Mutations in a minibinder designed against a DUF5753 domain-containing protein from Nocardiopsis aegyptia

Target sequence: MEFASQTVPGLLQTEDYARDLLRSYYPPMTDEEVERQVQGRLRRQEILRSDTPPLLWFVLDEAVLRRPVGDDSVFRAQLERLVVAGRDRRIKIQVMPFERRAHAGLSGMMVILQLPEERAVYAEAPGTAHITTIEQEVAERMLSFNAICEKALSVEESLQMIASMLGEP

Starting binder, 78 residues: RNLYYFSLSDLAYDAIVLIATGKIKSAAEVIEFFEPFFRAIEAEAARNGDAAPVRVKPTPKSVTLTIGDRFDDDDDDD

Predicted complex (target, then binder):
Amino acid sequence: MEFASQTVPGLLQTEDYARDLLRSYYPPMTDEEVERQVQGRLRRQEILRSDTPPLLWFVLDEAVLRRPVGDDSVFRAQLERLVVAGRDRRIKIQVMPFERRAHAGLSGMMVILQLPEERAVYAEAPGTAHITTIEQEVAERMLSFNAICEKALSVEESLQMIASMLGEP
Amino acid sequence: RNLYYFSLSDLAYDAIVLIATGKIKSAAEVIEFFEPFFRAIEAEAARNGDAAPVRVKPTPKSVTLTIGDRFDDDDDDD
Repeated sequence: MEFASQTVPGLLQTEDYARDLLRSYYPPMTDEEVERQVQGRLRRQEILRSDTPPLLWFVLDEAVLRRPVGDDSVFRAQLERLVVAGRDRRIKIQVMPFERRAHAGLSGMMVILQLPEERAVYAEAPGTAHITTIEQEVAERMLSFNAICEKALSVEESLQMIASMLGEP
Repeated sequence: RNLYYFSLSDLAYDAIVLIATGKIKSAAEVIEFFEPFFRAIEAEAARNGDAAPVRVKPTPKSVTLTIGDRFDDDDDDD
């Protein structure tokens, strides 16, 4: 389970999107460092095509879909990738539309990791990164994710929104 | 595999891969996976000397990385 507030999740990035995103960061990396990081992200995506792919659930802020990375063709290809990924039965993609932004300032990146009998939460905030298995913290994050999902567009509505941004119909 | 400003989210994706392949099976193993990377970032910042301080606060059930003198609210006063 993941809420993304700024960029497309790394597991769903195209090669060109990841490259252009990594090149935008400061301090600048060399071209060789950028390529190593790009290949790392693509390698992790191999899990999606494995014999036992994980079940994934992403909620993306609408801003993720409207903030260009790279040129128009790179960004459009990234949006097409999201539509294709969302048609996979093992991947849920929802969009949090701007109209429902009541929590946008609080949402930072959050990833909920499901283990056989437990959960862990990875969260980022300004100047901090936190990984926790403390039951009360995990329970609070689960409630927050559920509230986010209830305010987000349905999976079907979300894919329709992304497709419409590609200029179809 | 080097730790970089964006490797923290990449660590979460690495953890997803390790969980999906059965190499991480418990919450304790998740913490053990993250902590060395956070400490490596702390050590890198210490060698650079002029950057904002990076601090790692591990417990058995969580690890927090904090950058700079943003607050004194990180808890290191046991």

The site spans helices and strands of the target. The binder's first helix lies against target L11, R41, R44 and I47, and its second helix covers a largely nonpolar patch around target L115, A120, Y122 and I131. The binder's second strand and the adjoining loop pair with the backbone of target G127 to T133. All structures and outcomes here are model predictions, with no binding measured. Each step mutates the working design, meaning the best binder so far, and is compared with it.

In step 1, with I31S, the binder is expected to bind much less tightly. I31, in the second helix, rests on target I131 and T133, and the variant has no reliable pose. A small, polar serine probably cannot replace the nonpolar cover that isoleucine provides.

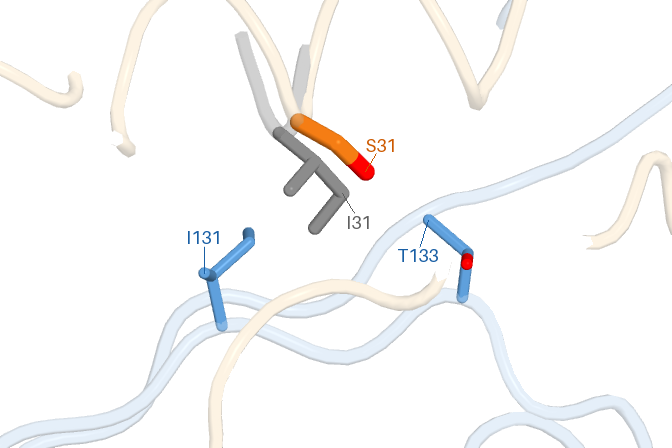
I31S beside target I131 and T133, with the old side chain gray, the new one orange and target residues blue. The close-ups each come from a single predicted structure, whose polar contacts are dashed; the text follows the consensus of the predictions, so the two can differ.

In step 2, given F6M/I19Y/R70V, the binder is predicted to bind worse. At loop position 6, methionine keeps target L22 but trades Y25 for M29 and Q37. In the first helix, I19 touches target L113 and L115, whereas tyrosine reaches only L115, which binder V30 now loses. Loop position 70 has no lasting contact in either form. Poorer packing on the leucines may contribute, but no mutation is isolated.

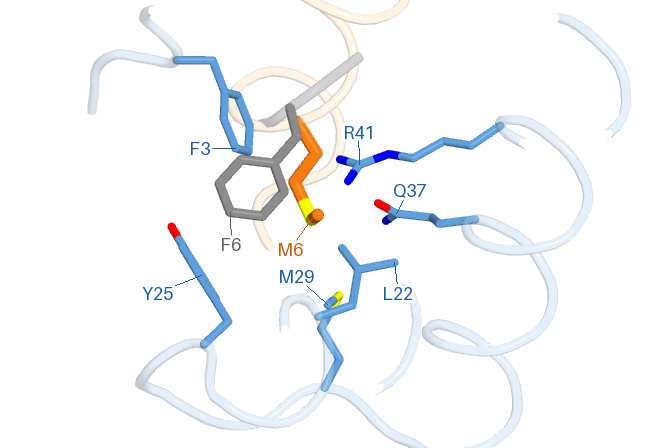
F6M with target L22, Y25, M29 and Q37.

In step 3, F6Y/A20L/I24S moves predicted binding sharply downward. Beforehand, binder F6 lies on target L22 and Y25, A20 in the first helix meets I47 and P54, and loop residue I24 grazes L115. The variant cannot be placed with confidence. Leucine may crowd the space that alanine fits, although either other mutation could be responsible.

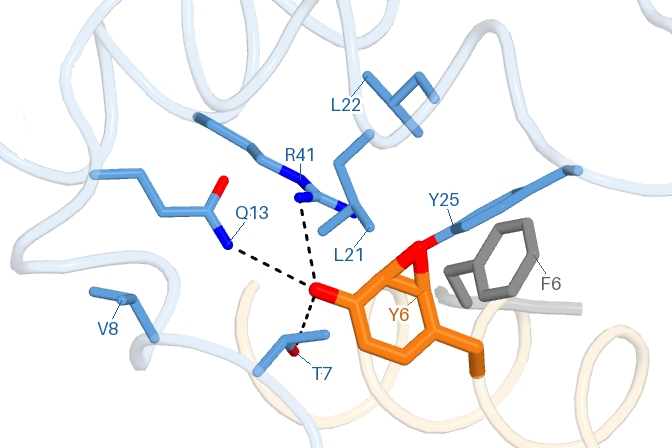
F6Y near target L22 and Y25.

In step 4, S26I is expected to come out far behind the working design. S26, in the loop before the second helix, only brushes target L115 and E118, and the variant has no dependable pose. Such light contacts do not explain the loss. Serines often cap the start of a helix with their hydroxyl, which isoleucine lacks.

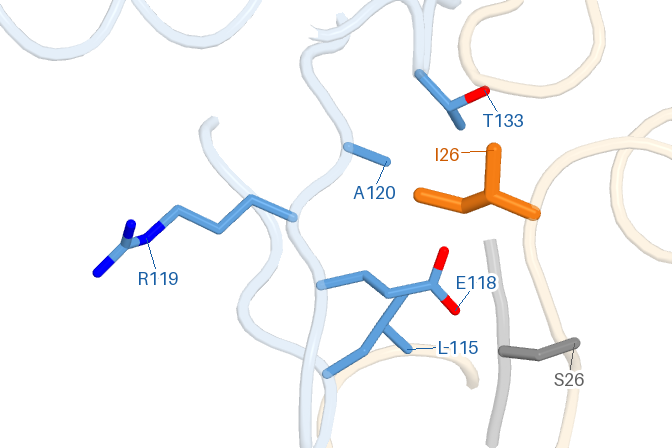
S26I laid onto the earlier design's pose, near target L115 and E118.

In step 5, the predicted effect of Y13F/F34L is unfavorable, and the pose is uncertain. Y13, in the first helix, hydrogen bonds to target E2 and the G10 backbone and packs against E2, P9, G10 and L11. F34, in the second helix, covers target Y122 and I131. Phenylalanine removes the hydroxyl at 13 and leucine shrinks the side chain at 34, so either could matter.

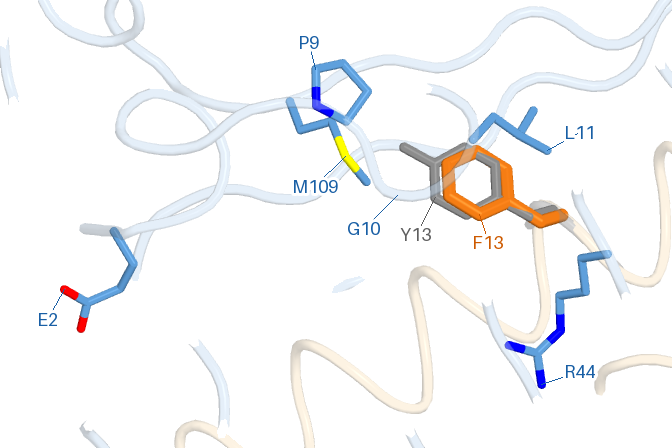
Y13F with target E2, P9, G10 and L11.

In step 6, with F6Y/K61I/L65H, binding is expected to weaken. Tyrosine at 6 leaves target L22 and Y25 and just reaches Q37. Loop residue K61 had bonded to target T133 and touched I134, and strand residue L65 had paired with A129, but neither replacement holds a contact. The binder shifts, and its V63, T64 and I67 also lose their hydrogen bonds. The lost strand pairing plausibly accounts for the decline.

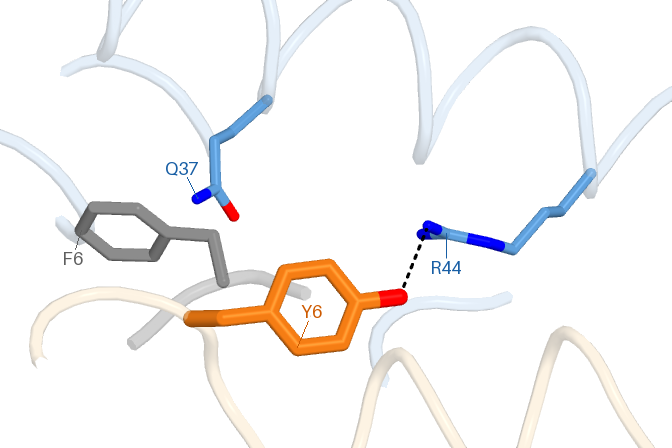
F6Y near target Q37 and R44, with the old binder laid onto the new pose.

In step 7, given Y5G, the binder is predicted to bind better. Y5, in the N-terminal loop, has no persistent contact, whereas the glycine backbone hydrogen bonds to target Q37. Binder R1 gains bonds to the backbone of target A125 and T128, and binder N2 replaces F6 against target Y25. Glycine's flexibility probably lets the loop settle closer to the target. Y5G is carried forward.

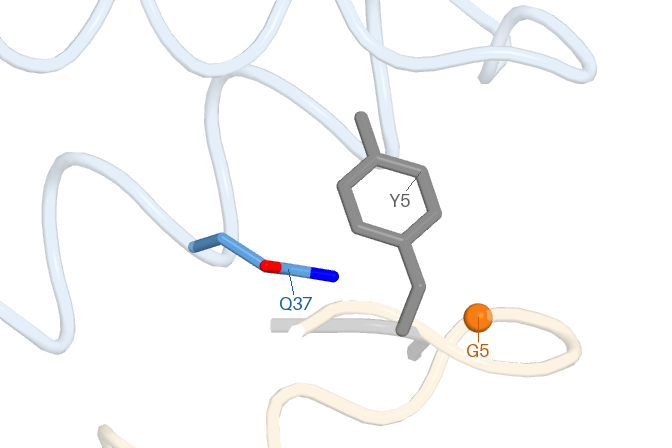
Y5G beside target Q37, with the old binder laid onto the new pose.

In step 8, I16R/A27K/G49Y moves modelled binding upward. In the first helix, I16 touches target L11 and L113, while arginine keeps L11 and forms a salt bridge with E2. In the second helix, lysine at 27 retains alanine's contacts with target E118 and T133 and adds a salt bridge to E118. Loop position 49 stays off the interface. Binder F34 gains target L113, and binder A20 loses I47 and P54. Pairing two glutamates with positive charges is a likely benefit, though the individual shares are unknown. All three mutations are kept.

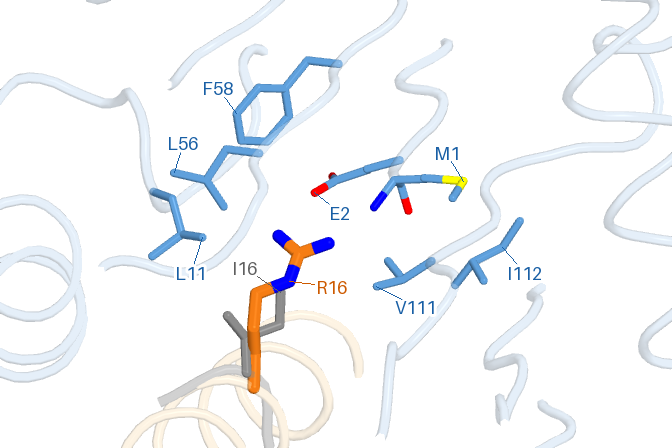
I16R with target E2, L11, F58 and V111.

In step 9, R1S/Y13D is expected to come out ahead of the working design. R1 has no stable contact by this point, while serine bonds to target E124 through both backbone and side chain. Aspartate at 13 keeps target L11 but gives up tyrosine's hydrogen bonds and puts a negative charge near E2. Binder R16 now also packs against target E2, binder A20 regains P54, and binder S9 loses M109. The new terminal bonds may outweigh the charge repulsion, so D13 is not necessarily helpful itself. Both mutations join the working design.

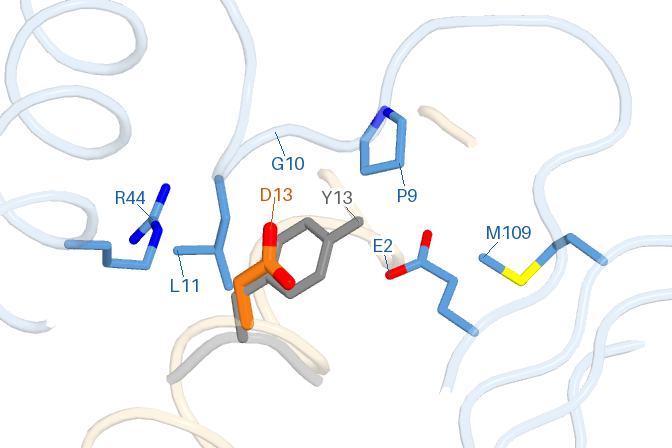
Y13D with target E2, G10 and L11.

In step 10, the computed effect of N2E/S62T is strongly unfavorable. Loop position 2 still touches target Y25. In the second strand, threonine at 62 keeps serine's contact with target T132 and adds I134, while binder F34 loses target L113. These small differences do not explain so large a drop.

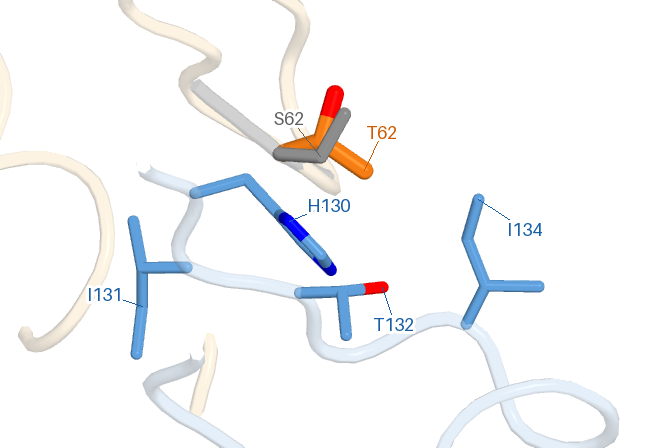
S62T with target H130, I131, T132 and I134.

In step 11, with F34V/K61N/V63F, the binder is expected to bind far less tightly. F34 spans target L113, Y122 and I131, but valine reaches only I131. Asparagine at 61 keeps the bonds to target T133 and adds another, but loses I134. Phenylalanine at strand position 63 stays paired with target I131 and adds a bond to H130. Binder L8 gains target Y122, but binder V30 and I31 both lose I131, and K27 loses its salt bridge. The extra hydrogen bonds apparently cannot offset the disturbed packing of the second helix.

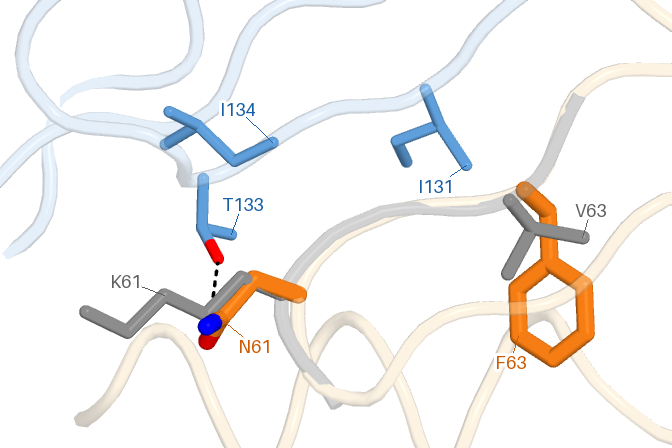
K61N and V63F with target I131, T133 and I134.

In step 12, given F6M/A12P/S62T, the binder is predicted to bind much worse. F6 now has no regular contact, A12 in the first helix touches target Y122, and S62 touches T132. No trustworthy pose emerges for the variant. S62T recurs from step 10, which makes it a suspect, but it is never tested alone.

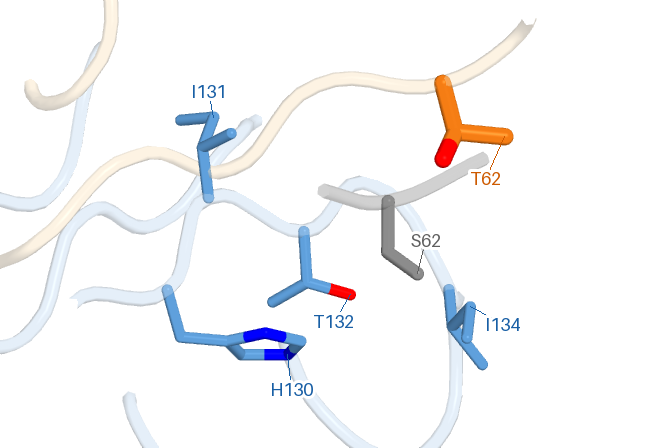
S62T laid onto the earlier design's pose, near target T132 and I134.

In step 13, K25R moves predicted binding neither up nor down. Both side chains at this loop position only skim target L115, P116 and E118, consistent with a peripheral site that accepts either positive residue. The working design keeps K25.

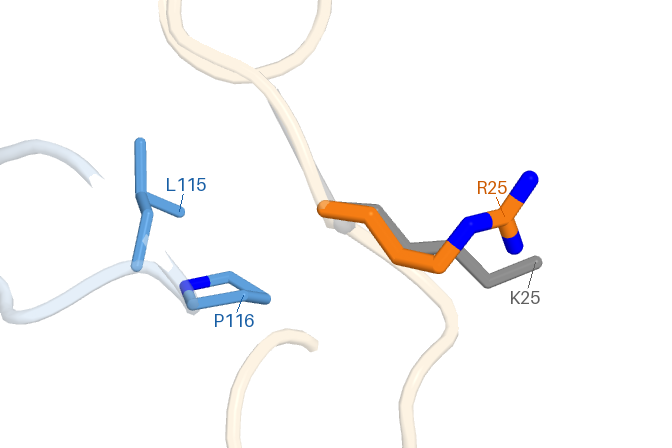
K25R near target L115 and P116.

In step 14, V30I/L65F is expected to fall well behind the working design. In the second helix, isoleucine at 30 touches the same target L115, A120 and I131 as valine. Phenylalanine at 65 stays paired with target A129, packs against it and adds a backbone hydrogen bond to T128. The contacts offer no explanation, though both mutations add bulk where space may be tight.

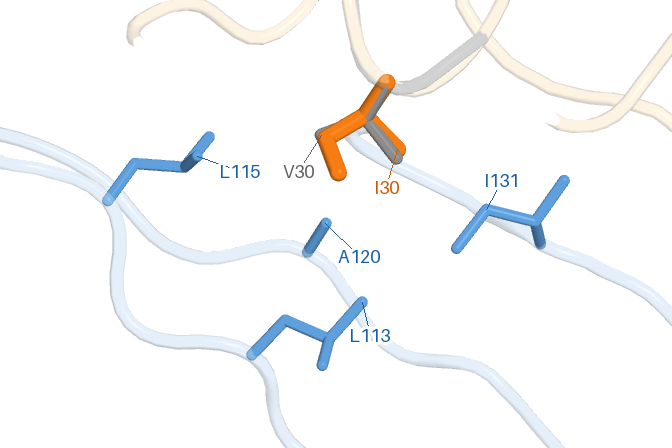
V30I with target L113, L115, A120 and I131.

In step 15, the modelled effect of S26T is essentially nil, and it is not adopted. Threonine brushes target L115 and E118 as serine does, and binder F38 gains target Y122. Threonine is branched like the isoleucine of step 4 but keeps a hydroxyl, which supports the idea of a helix cap.

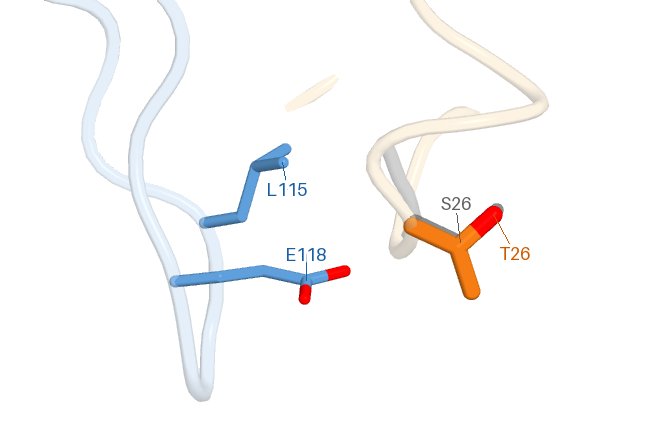
S26T near target L115 and E118.

In step 16, with F6M/L8P/D14L, the binder is expected to bind less tightly. Methionine at 6 barely reaches target Q37. In the first helix, proline at 8 packs on target Y122 and E124, which leucine only grazed, and leucine at 14 touches R44 without aspartate's salt bridge. Binder A20 gains target I47, but binder S1 loses its bonds to E124 and R16 loses L11. The missing polar interactions are a plausible cause.

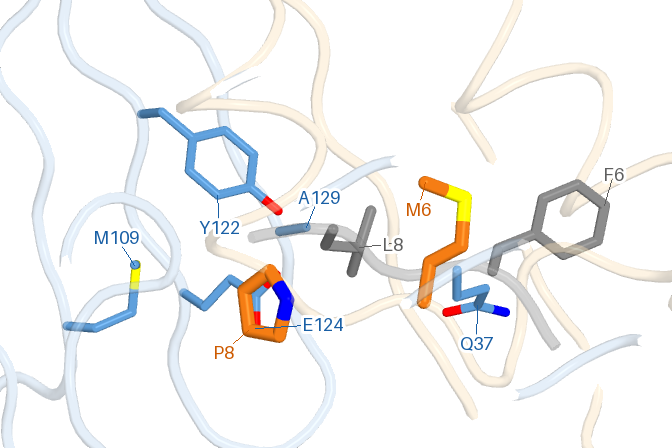
L8P and F6M with target Q37, Y122 and E124.

In step 17, given A12P/F71A, the binder is predicted to bind no differently. Proline at 12 keeps target Y122 and adds V111, while loop position 71 remains out of contact. Binder L8 gains a backbone bond to target Y122, but binder G5, A20 and F38 lose target Q37, P54 and I131, respectively. Gains and losses may cancel, and proline alone seems unlikely to explain step 12. Neither mutation is kept.

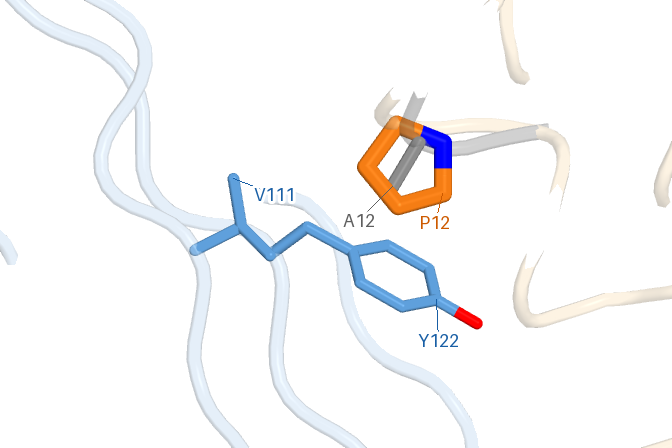
A12P with target V111 and Y122.

In step 18, K27Q/L65M leaves predicted binding about where it was. Glutamine at 27 loses the salt bridge to target E118 but keeps lysine's other contacts, adding L115 and a hydrogen bond to the R119 backbone. Methionine at 65 preserves the pairing with target A129, and binder G5 loses its bond to Q37. The charge at 27 thus appears replaceable. The working design is unchanged.

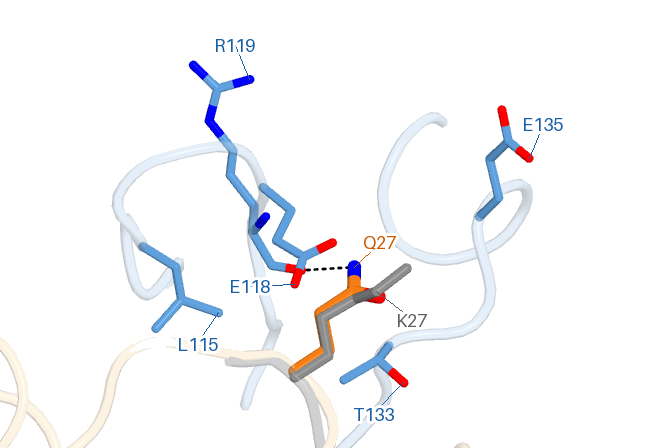
K27Q with target L115, E118, R119 and T133.

The best design carries R1S/Y5G/Y13D/I16R/A27K/G49Y. It has a confidently modelled interface and is predicted to bind far better than the starting binder.

Final sequence: SNLYGFSLSDLADDARVLIATGKIKSKAEVIEFFEPFFRAIEAEAARNYDAAPVRVKPTPKSVTLTIGDRFDDDDDDD

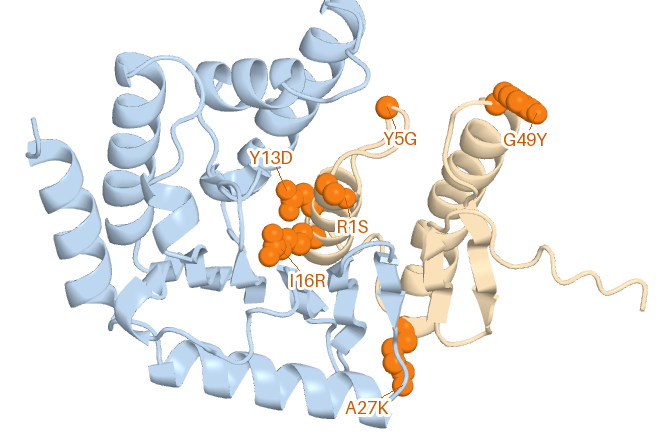
The final complex, with the target pale blue, the binder pale orange and side chains that differ from the start as orange spheres.

The predictions favor a binder that covers target L113, L115, Y122 and I131 with closely fitted nonpolar side chains, here I19, V30, I31 and F34, while binder residues 61 to 67 pair with the backbone of target G127 to T133. Around this core, they favor complementary charges, with binder D10 and D14 facing target R41 and R44 and binder R16 facing target E2. Lysine or glutamine at 27 suits target E118. At the N-terminus, glycine at 5 is the only gain traced to a single mutation, and serine at 1 offers hydrogen bonds to target E124.

The clearest substitutions to avoid are serine at 31 and isoleucine at 26, where a small hydroxyl side chain is preferred. Smaller residues at 34, added bulk at 20, 30 or 63, threonine at 62, rings at 65 and removal of the charge at 14 also accompany weaker predicted binding, though only in combination with other mutations.